A nanobody against a TUDOR domain-containing protein

Our starting design is a nanobody that rests its CDR2 and CDR3 loops against the hypervirulence associated protein TUDOR domain-containing protein from Actinomycetes. Every structure here, and every gain, loss or tie, is a computational estimate rather than a measurement.

Target: MPRDARGPRRRVSVDAMRKGQKVHWNTSQGRTTGTTVERRTADFTFDGQQFRASDDEPYWIVESEKTGAQAAHKESSLTEA

Starting nanobody: QVQLQESGGGLVQAGGSLRLSCAASGRTISDYSMGWFRKAPGKEREFVAAITRITGNTYYADSVKGRFAFSRDNAKNTVYLQMNSLKPEDTAVYYCVAVSILSGSVFGPENYDYWGQGTQVTVSS

Folding the sequences together gives this model.
């Protein structure tokens, strides 16, 4: 039985948000439910709009479960469903 | 840029089955969300089914759920619509559609940039 590393636990966080995960996000018209499609950690363009993503500010392309519409949102703005 | 060619339409009796094909050229279908719409005389274009890029999630009109199945064969660069338990009200010209970024609803025909020429499906009673 291997010992944990000395000091703080090597891995304490819950797994990061994954592709295909059910999530919620907020819009001006209310709470939306859907799934994560693609994660971005570098600048990208989506639907003609530029997004400044980074390792510290990752984005997800998400897909609405009711309409199939895809949009870009900060990972920090998504909650697990 | 992507060109879509439907096939597999024809005349079939009510209760029968038909499989539509939509062959794509010019681009790889995995880069697109794809769908089927239909147009019957005297009616507006009606959403039938869609499959979204990357995830491959499928969406169906309520009138076809449980009867139609949309699938994708990336090796053949082709999508299919399997239509079972056909009814006379399914009679229409069926259009294969595609868009690279689907920022609006799958249900809206205005959200798709590429349209095939259509294939006629006729369901007799």
């Amino acid at each position: 039985m291997p010992r944990d590393a000395r000091g703080p636990r090597r891995r304490v966080s819950v797994d990061a948000m994954r592709k295909g995960q059910k999530v919620h996000w907020n819009t001006s018209q209310g709470r939306t439910t859907g799934t994560t499609v693609e994660r971005r950690t570098a600048d990208f363009t989506f639907d003609g709009q530029q997004f400044r993503a980074s390792d510290d500010e990752p984005y997800w392309i998400v897909e609405s479960e009711k309409t199939g519409a895809q949009a870009a949102h900060k990972e920090s703005s998504l909650t697990e469903a | 840029q992507v060109q879509l060619q439907e096939s597999g339409g024809g005349l079939v009796q009510a209760g029968g089955s038909l499989r539509l094909s939509c062959a794509a050229s010019g681009r790889t279908i995995s880069d697109y969300s794809m769908g089927w719409f239909r147009k019957a005389p005297g009616k507006e274009r009606e959403f039938v089914a869609a499959i979204t890029r990357i995830t491959g999630n499928t969406y169906y009109a309520d009138s076809v759920k449980g009867r139609f199945a949309f699938s994708r064969d990336n090796a053949k660069n082709t999508v299919y619509l399997q239509m079972n338990s056909l009814k006379p009200e399914d009679t229409a010209v069926y259009y294969c559609v595609a868009v690279s970024i689907l920022s609006g609803s799958v249900f809206g025909p205005e959200n798709y940039d590429y349209w095939g020429q259509g294939t006629q499906v006729t369901v007799s009673s």

Numbering is sequential along each chain, not by an antibody scheme. In CDR2, T52, T55, N57 and Y59 hydrogen-bond to the target's E63, R53 forms a salt bridge with its E38, and I54 lies against its V37 and E38. In CDR3, I101 touches target F46 and D47, S103 hydrogen-bonds to D47, and L102 and V106 pair backbone to backbone with target Q70 and T67. All substitutions are in the nanobody, each design built on the best so far, the baseline.

Does R53Q/I101N/G104Y weaken or strengthen predicted binding? It weakens it. The design gives up the charge facing target E38, makes the side chain on F46 and D47 polar, and enlarges a glycine that only grazes T67 to A69. No reliable binding arrangement emerges, and we cannot apportion the blame.

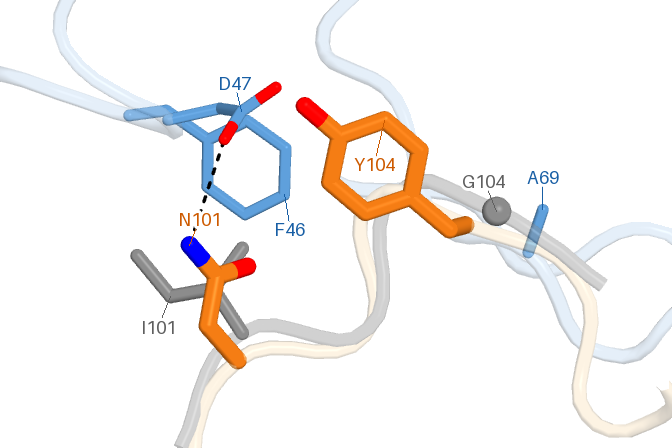
I101N and G104Y near target F46, D47 and A69, with old side chains gray, new ones orange and target residues blue. These views use one predicted model apiece and draw its polar contacts as dashes; the text follows the consensus of the predictions, so the two can differ.

Would S103Y be predicted to bind more weakly than the baseline, or more strongly? More weakly, most likely. Tyrosine leans on target F46 and D47 but loses serine's hydrogen bond to D47, and several nearby contacts shift. A small polar group seems to suit this acidic spot better than a ring.

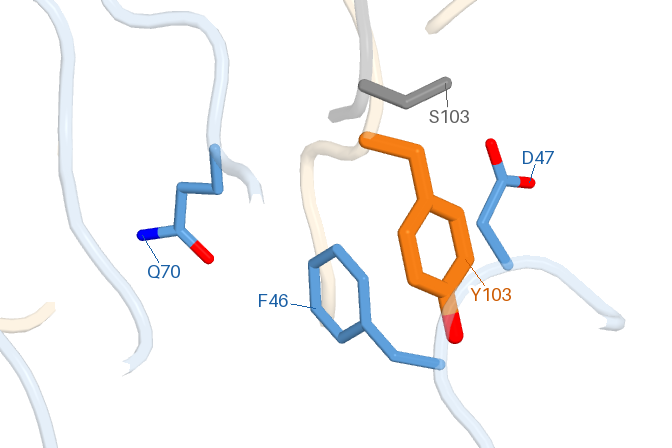
S103Y beside target F46, D47 and Q70.

Can you tell whether T52E/N57L/G104L damages the interface? Yes, predicted binding suffers badly. T52 and N57 both hydrogen-bonded to target E63, and neither an acid nor leucine is a natural donor to a carboxylate. The complex becomes too uncertain to trace new contacts, including any from L104.

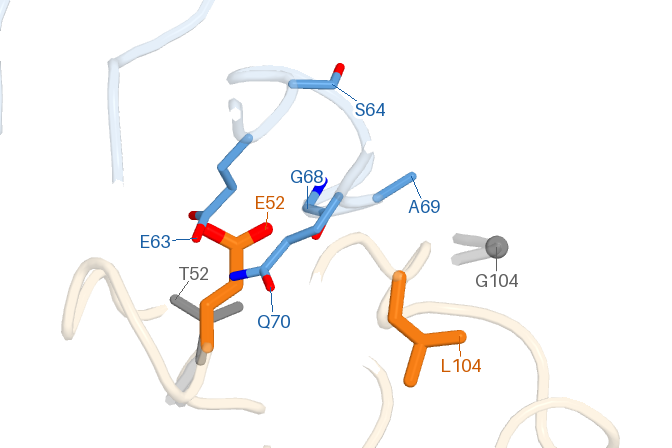
G104L and T52E laid onto the baseline pose, near target E63, G68 and Q70.

Does T52I/Y59D strengthen computed binding or weaken it? It weakens it greatly, leaving no dependable structure. Both hydroxyls aimed at target E63 disappear, as does the ring on G68, and the aspartate may repel E63.

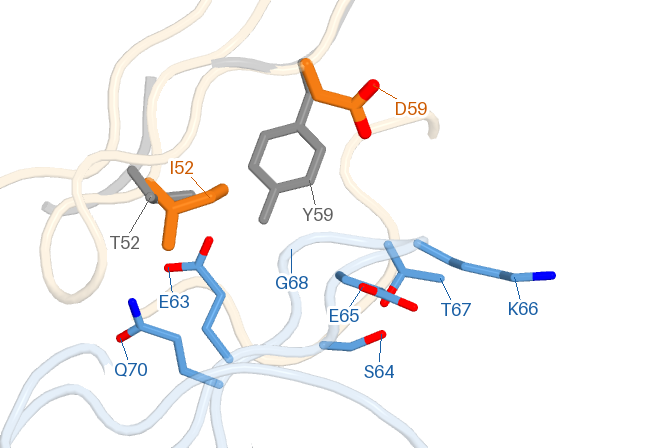
Y59D and T52I laid onto the baseline pose, near target E63, S64 and G68.

Would we expect I101R to be the weaker binder or the stronger? Probably the weaker. Isoleucine rested on target F46 and D47, and arginine could in principle pair with that acid. Yet no convincing complex forms, so the contacts cannot explain the loss.

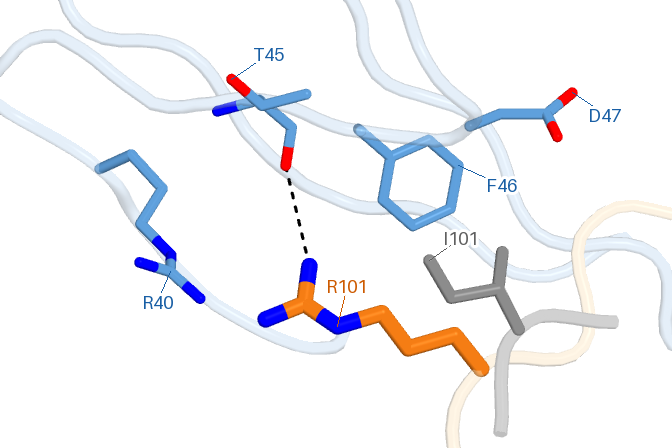
I101R near target R40, F46 and D47.

Does T52R/N57H harm the interface? Yes, predicted binding falls sharply, and the nanobody's placement becomes uncertain. Both newcomers could donate hydrogen bonds to target E63, as the originals did, but they may be too bulky to gather around it.

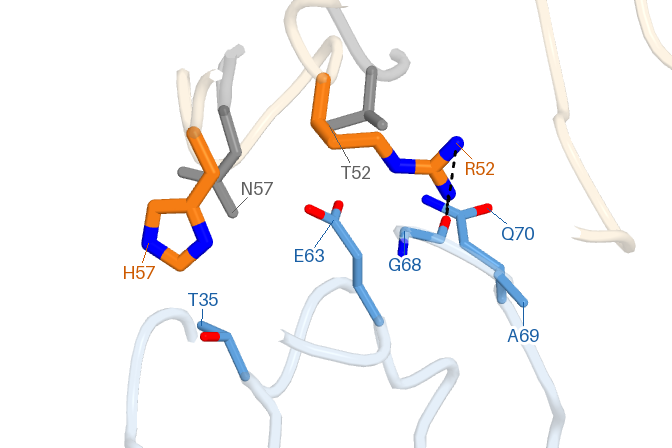
T52R and N57H near target T35, E63 and Q70.

Does R53Q alone weaken or strengthen modelled binding? It weakens it. The salt bridge to target E38 goes, and glutamine finds no lasting partner. Neighbouring I54 and T55 also slip off E38 and V37, respectively, suggesting that arginine helps seat the loop.

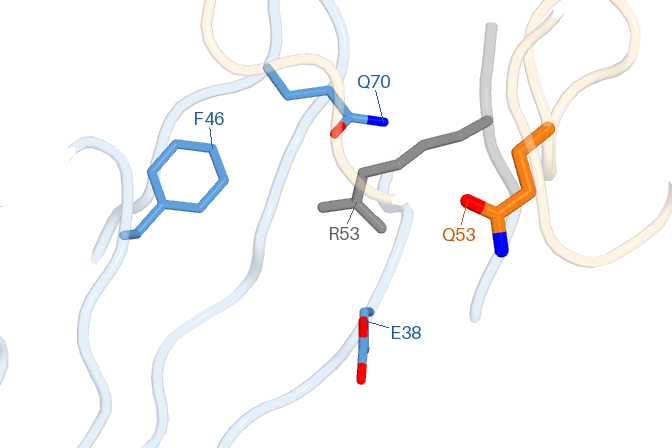
R53Q near target E38, F46 and Q70.

Would T52E/I101E be expected to bind less tightly or more? Much less, the prediction says. Acids replace the residues touching target E63 and D47, which are acids themselves. Repulsion is a reasonable inference, though there is no trustworthy complex to inspect.

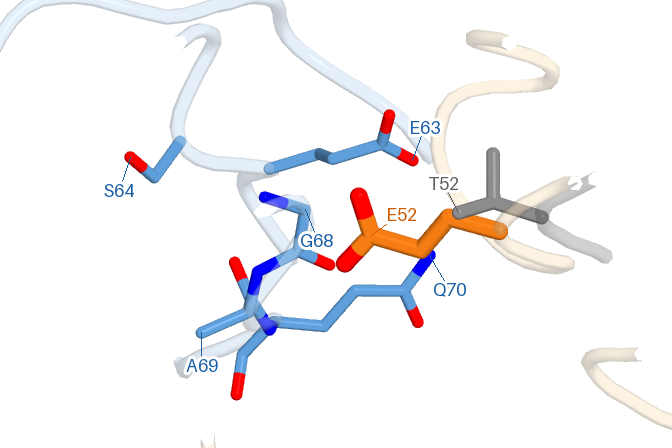
T52E laid onto the baseline pose, near target E63, S64 and G68.

Is T52E damaging on its own? Yes, the predicted loss is large, again without a settled structure. This substitution is enough by itself, probably because it puts a negative charge where threonine's hydroxyl bonded to target E63.

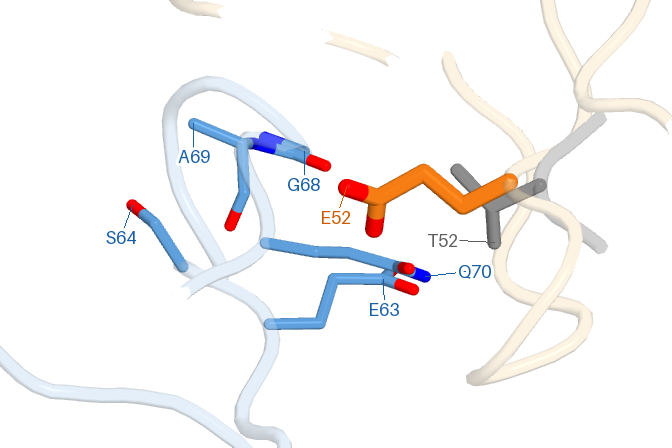
T52E alone, laid onto the baseline pose near target E63, G68 and Q70.

Does Y59N weaken or strengthen the interaction? It is expected to weaken it severely. Tyrosine covered target G68 and hydrogen-bonded to E63 and the S64 backbone. No credible complex remains: asparagine is polar too, but presumably lacks the reach and the broad, flat face.

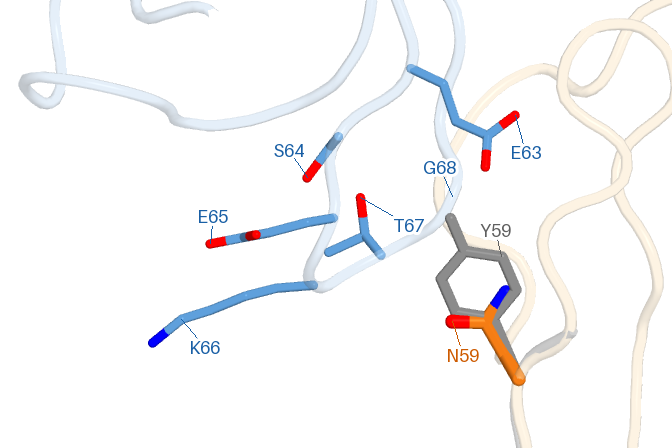
Y59N laid onto the baseline pose, near target E63, S64 and G68.

Would I54L be predicted to bind more weakly or more strongly? More strongly, most likely. Leucine keeps the hydrophobic contact with target V37 and lets go of E38. Meanwhile the R53 backbone gains a hydrogen bond to target Q70, and T55 settles against E63. Moving the side chain's branch point may let CDR2 sit better. This design becomes the baseline.

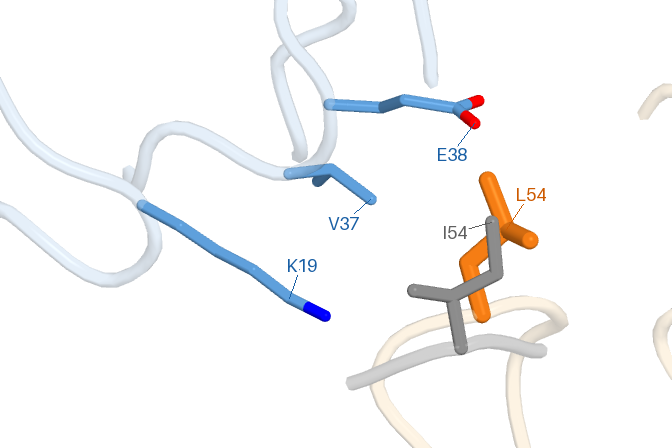
I54L beside target K19, V37 and E38.

Can you tell whether T55P/I101V damages the interface? Yes, binding is predicted to suffer. Valine preserves the contacts with target F46 and D47. Proline still touches V37 but cannot donate threonine's hydrogen bond to E63, making it the likelier, though unproven, cause.

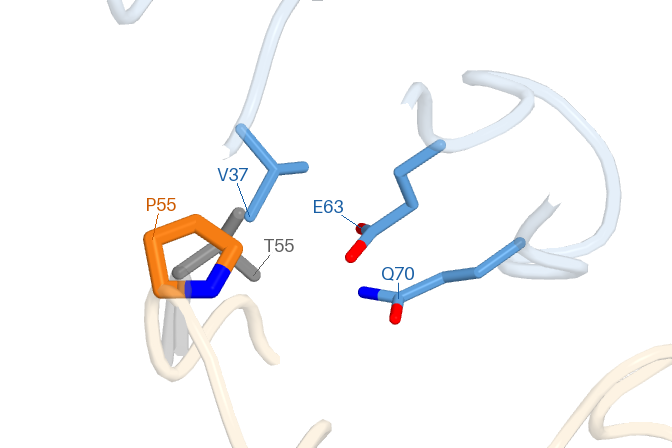
T55P near target V37, E63 and Q70.

Does Y59M weaken or strengthen modelled binding? It weakens it greatly. Methionine touches target T67 instead of G68 and makes none of tyrosine's hydrogen bonds. N57 also loses its bond to E63, and R53 its bond to Q70. A flexible hydrophobic chain apparently cannot hold CDR2 in place as tyrosine does.

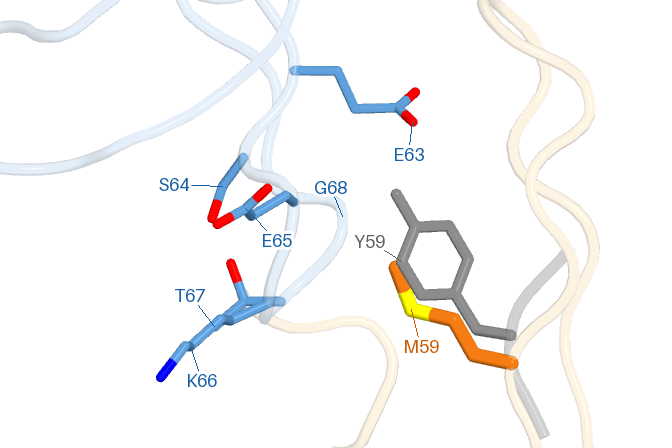
Y59M near target E63, T67 and G68.

Would N57Y/S103N/S105G be expected to bind more loosely than the baseline, or more tightly? Far more loosely, we predict. Y57 trades the hydrogen bond to target E63 for contact with T35. In CDR3, N103 still bonds to D47, while G105 only brushes the T67 that serine rested on. The lost E63 bond is a suspect, but the effects are entangled.

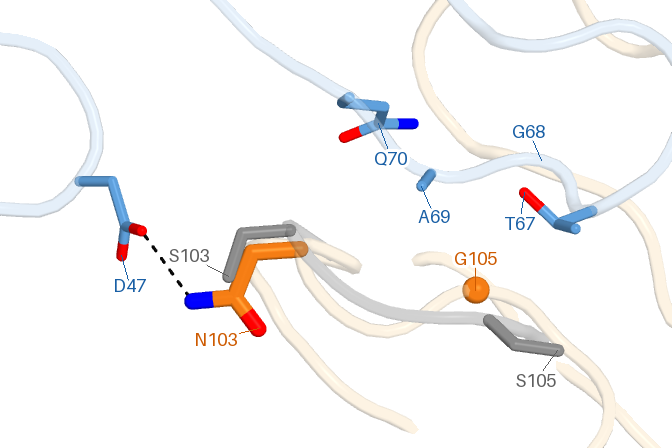
S103N and S105G near target D47, T67 and Q70.

Does L54R/Y59E hurt the interface? Yes, computed binding drops steeply, with no clear placement for the nanobody. A charge replaces the hydrophobic partner of target V37, and an acid replaces the tyrosine beside E63. Either could be costly.

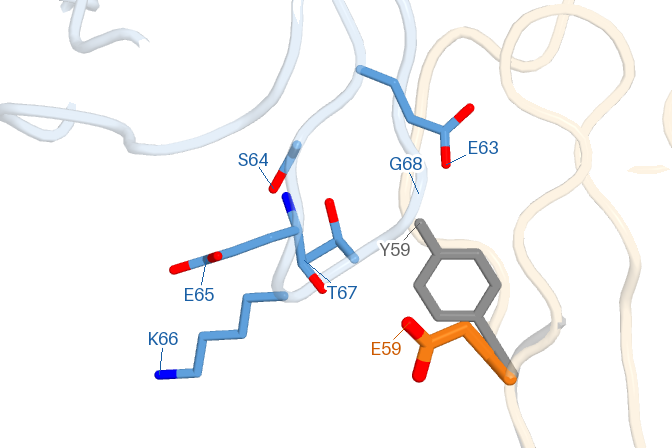
Y59E laid onto the baseline pose, near target E63, S64 and G68.

Does L102S/G104R weaken or strengthen predicted binding? It strengthens it. S102 keeps leucine's backbone pairing with target Q70, adds a side-chain hydrogen bond there, touches F46 and bonds through its backbone to D47. The S103 backbone now reaches D47 too, although I101 leaves F46 and R53 releases Q70. R104, like glycine, only skims T67 and A69. The contacts point to serine, but arginine's charge could also help near an acidic surface. Both substitutions join the baseline.

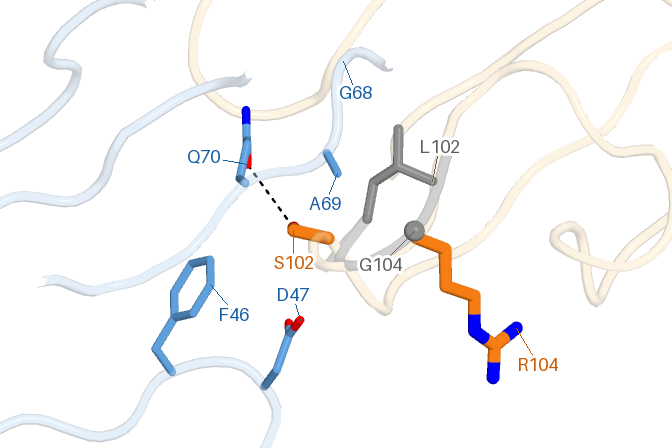
L102S and G104R near target F46, D47 and Q70.

Would T52K/T55I/S103T be predicted to be the weaker binder or the stronger? The weaker, most likely. K52 bonds to the backbone of target G68 instead of to E63, and I55 keeps V37 but also gives up E63. T103 preserves the bonds to D47. Losing hydroxyls around E63 plausibly outweighs what lysine gains.

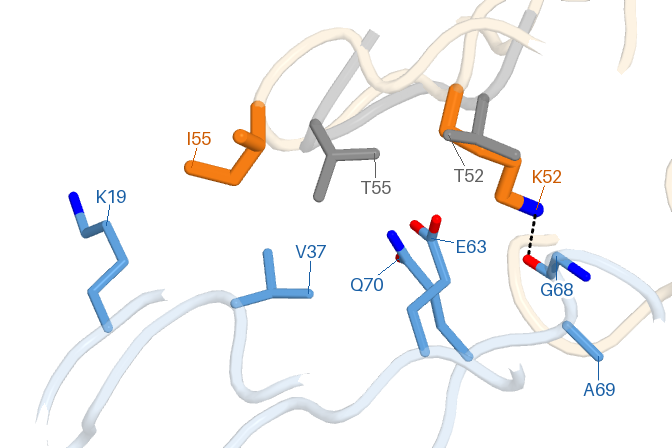
T52K and T55I near target V37, E63 and G68.

Can you tell whether Y59F/I101N/F107Y damages the interface? No, it is expected to benefit binding. F59 loses the hydrogen bonds to target E63 and S64 but keeps its ring on G68. N101 rests against D47, which isoleucine was by now hardly touching. Y107 stays on T67, and its new hydroxyl bonds to the K66 backbone. R53 also gains a salt bridge with D47 and recovers its backbone bond to Q70. No substitution can take sole credit, but the ring at 59 appears to matter more than its hydroxyl. All three are kept.

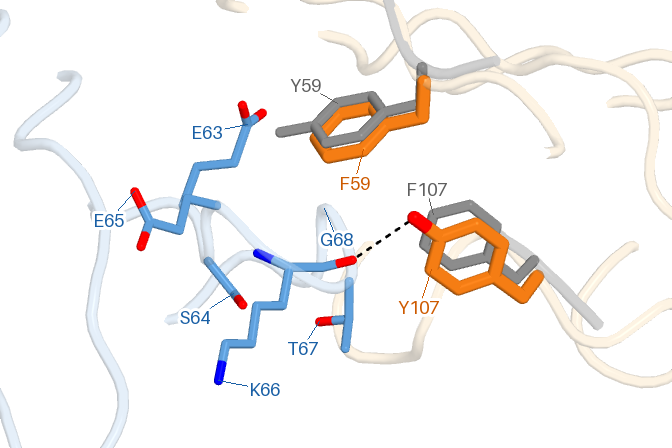
Y59F and F107Y near target E63, K66, T67 and G68.

That design is the best overall. It carries I54L/Y59F/I101N/L102S/G104R/F107Y, has a confidently modelled interface and is predicted to bind far better than the start.

Final nanobody: QVQLQESGGGLVQAGGSLRLSCAASGRTISDYSMGWFRKAPGKEREFVAAITRLTGNTFYADSVKGRFAFSRDNAKNTVYLQMNSLKPEDTAVYYCVAVSNSSRSVYGPENYDYWGQGTQVTVSS

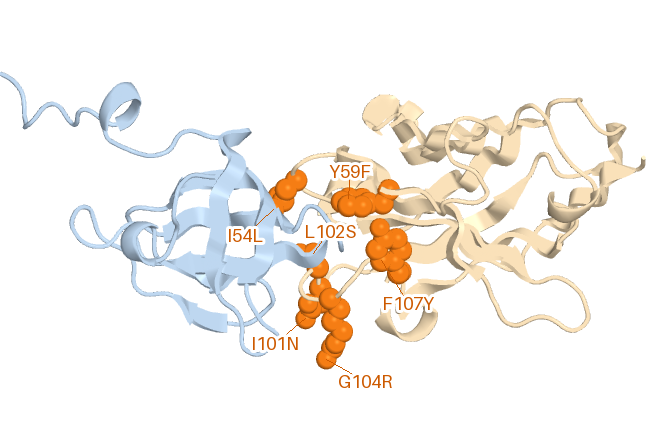
The final complex, with the target pale blue, the nanobody pale orange and side chains that differ from the start as orange spheres.

So what does this target want? In CDR2, the predictions favor small, neutral hydrogen-bond donors around its E63, supplied by T52, T55 and N57. They favor an aromatic ring at 59 over its G68, leucine at 54 against its V37 and F46, and arginine at 53 within reach of an acid, E38 or D47.

In CDR3, they favor compact polar residues at 101 to 103 facing the target's D47 and Q70, with S102 and V106 pairing backbone to backbone with its Q70 and T67, and tyrosine at 107 reaching its K66 backbone. Those choices at 101, 102 and 107, like R104, improved the prediction only in combination.

Above all, the predictions argue against an acid at 52 and a nonaromatic residue at 59. They also disfavor giving up R53, placing arginine at 101 or tyrosine at 103, and, less certainly, replacing the small donors around E63 with bulky or nonpolar side chains.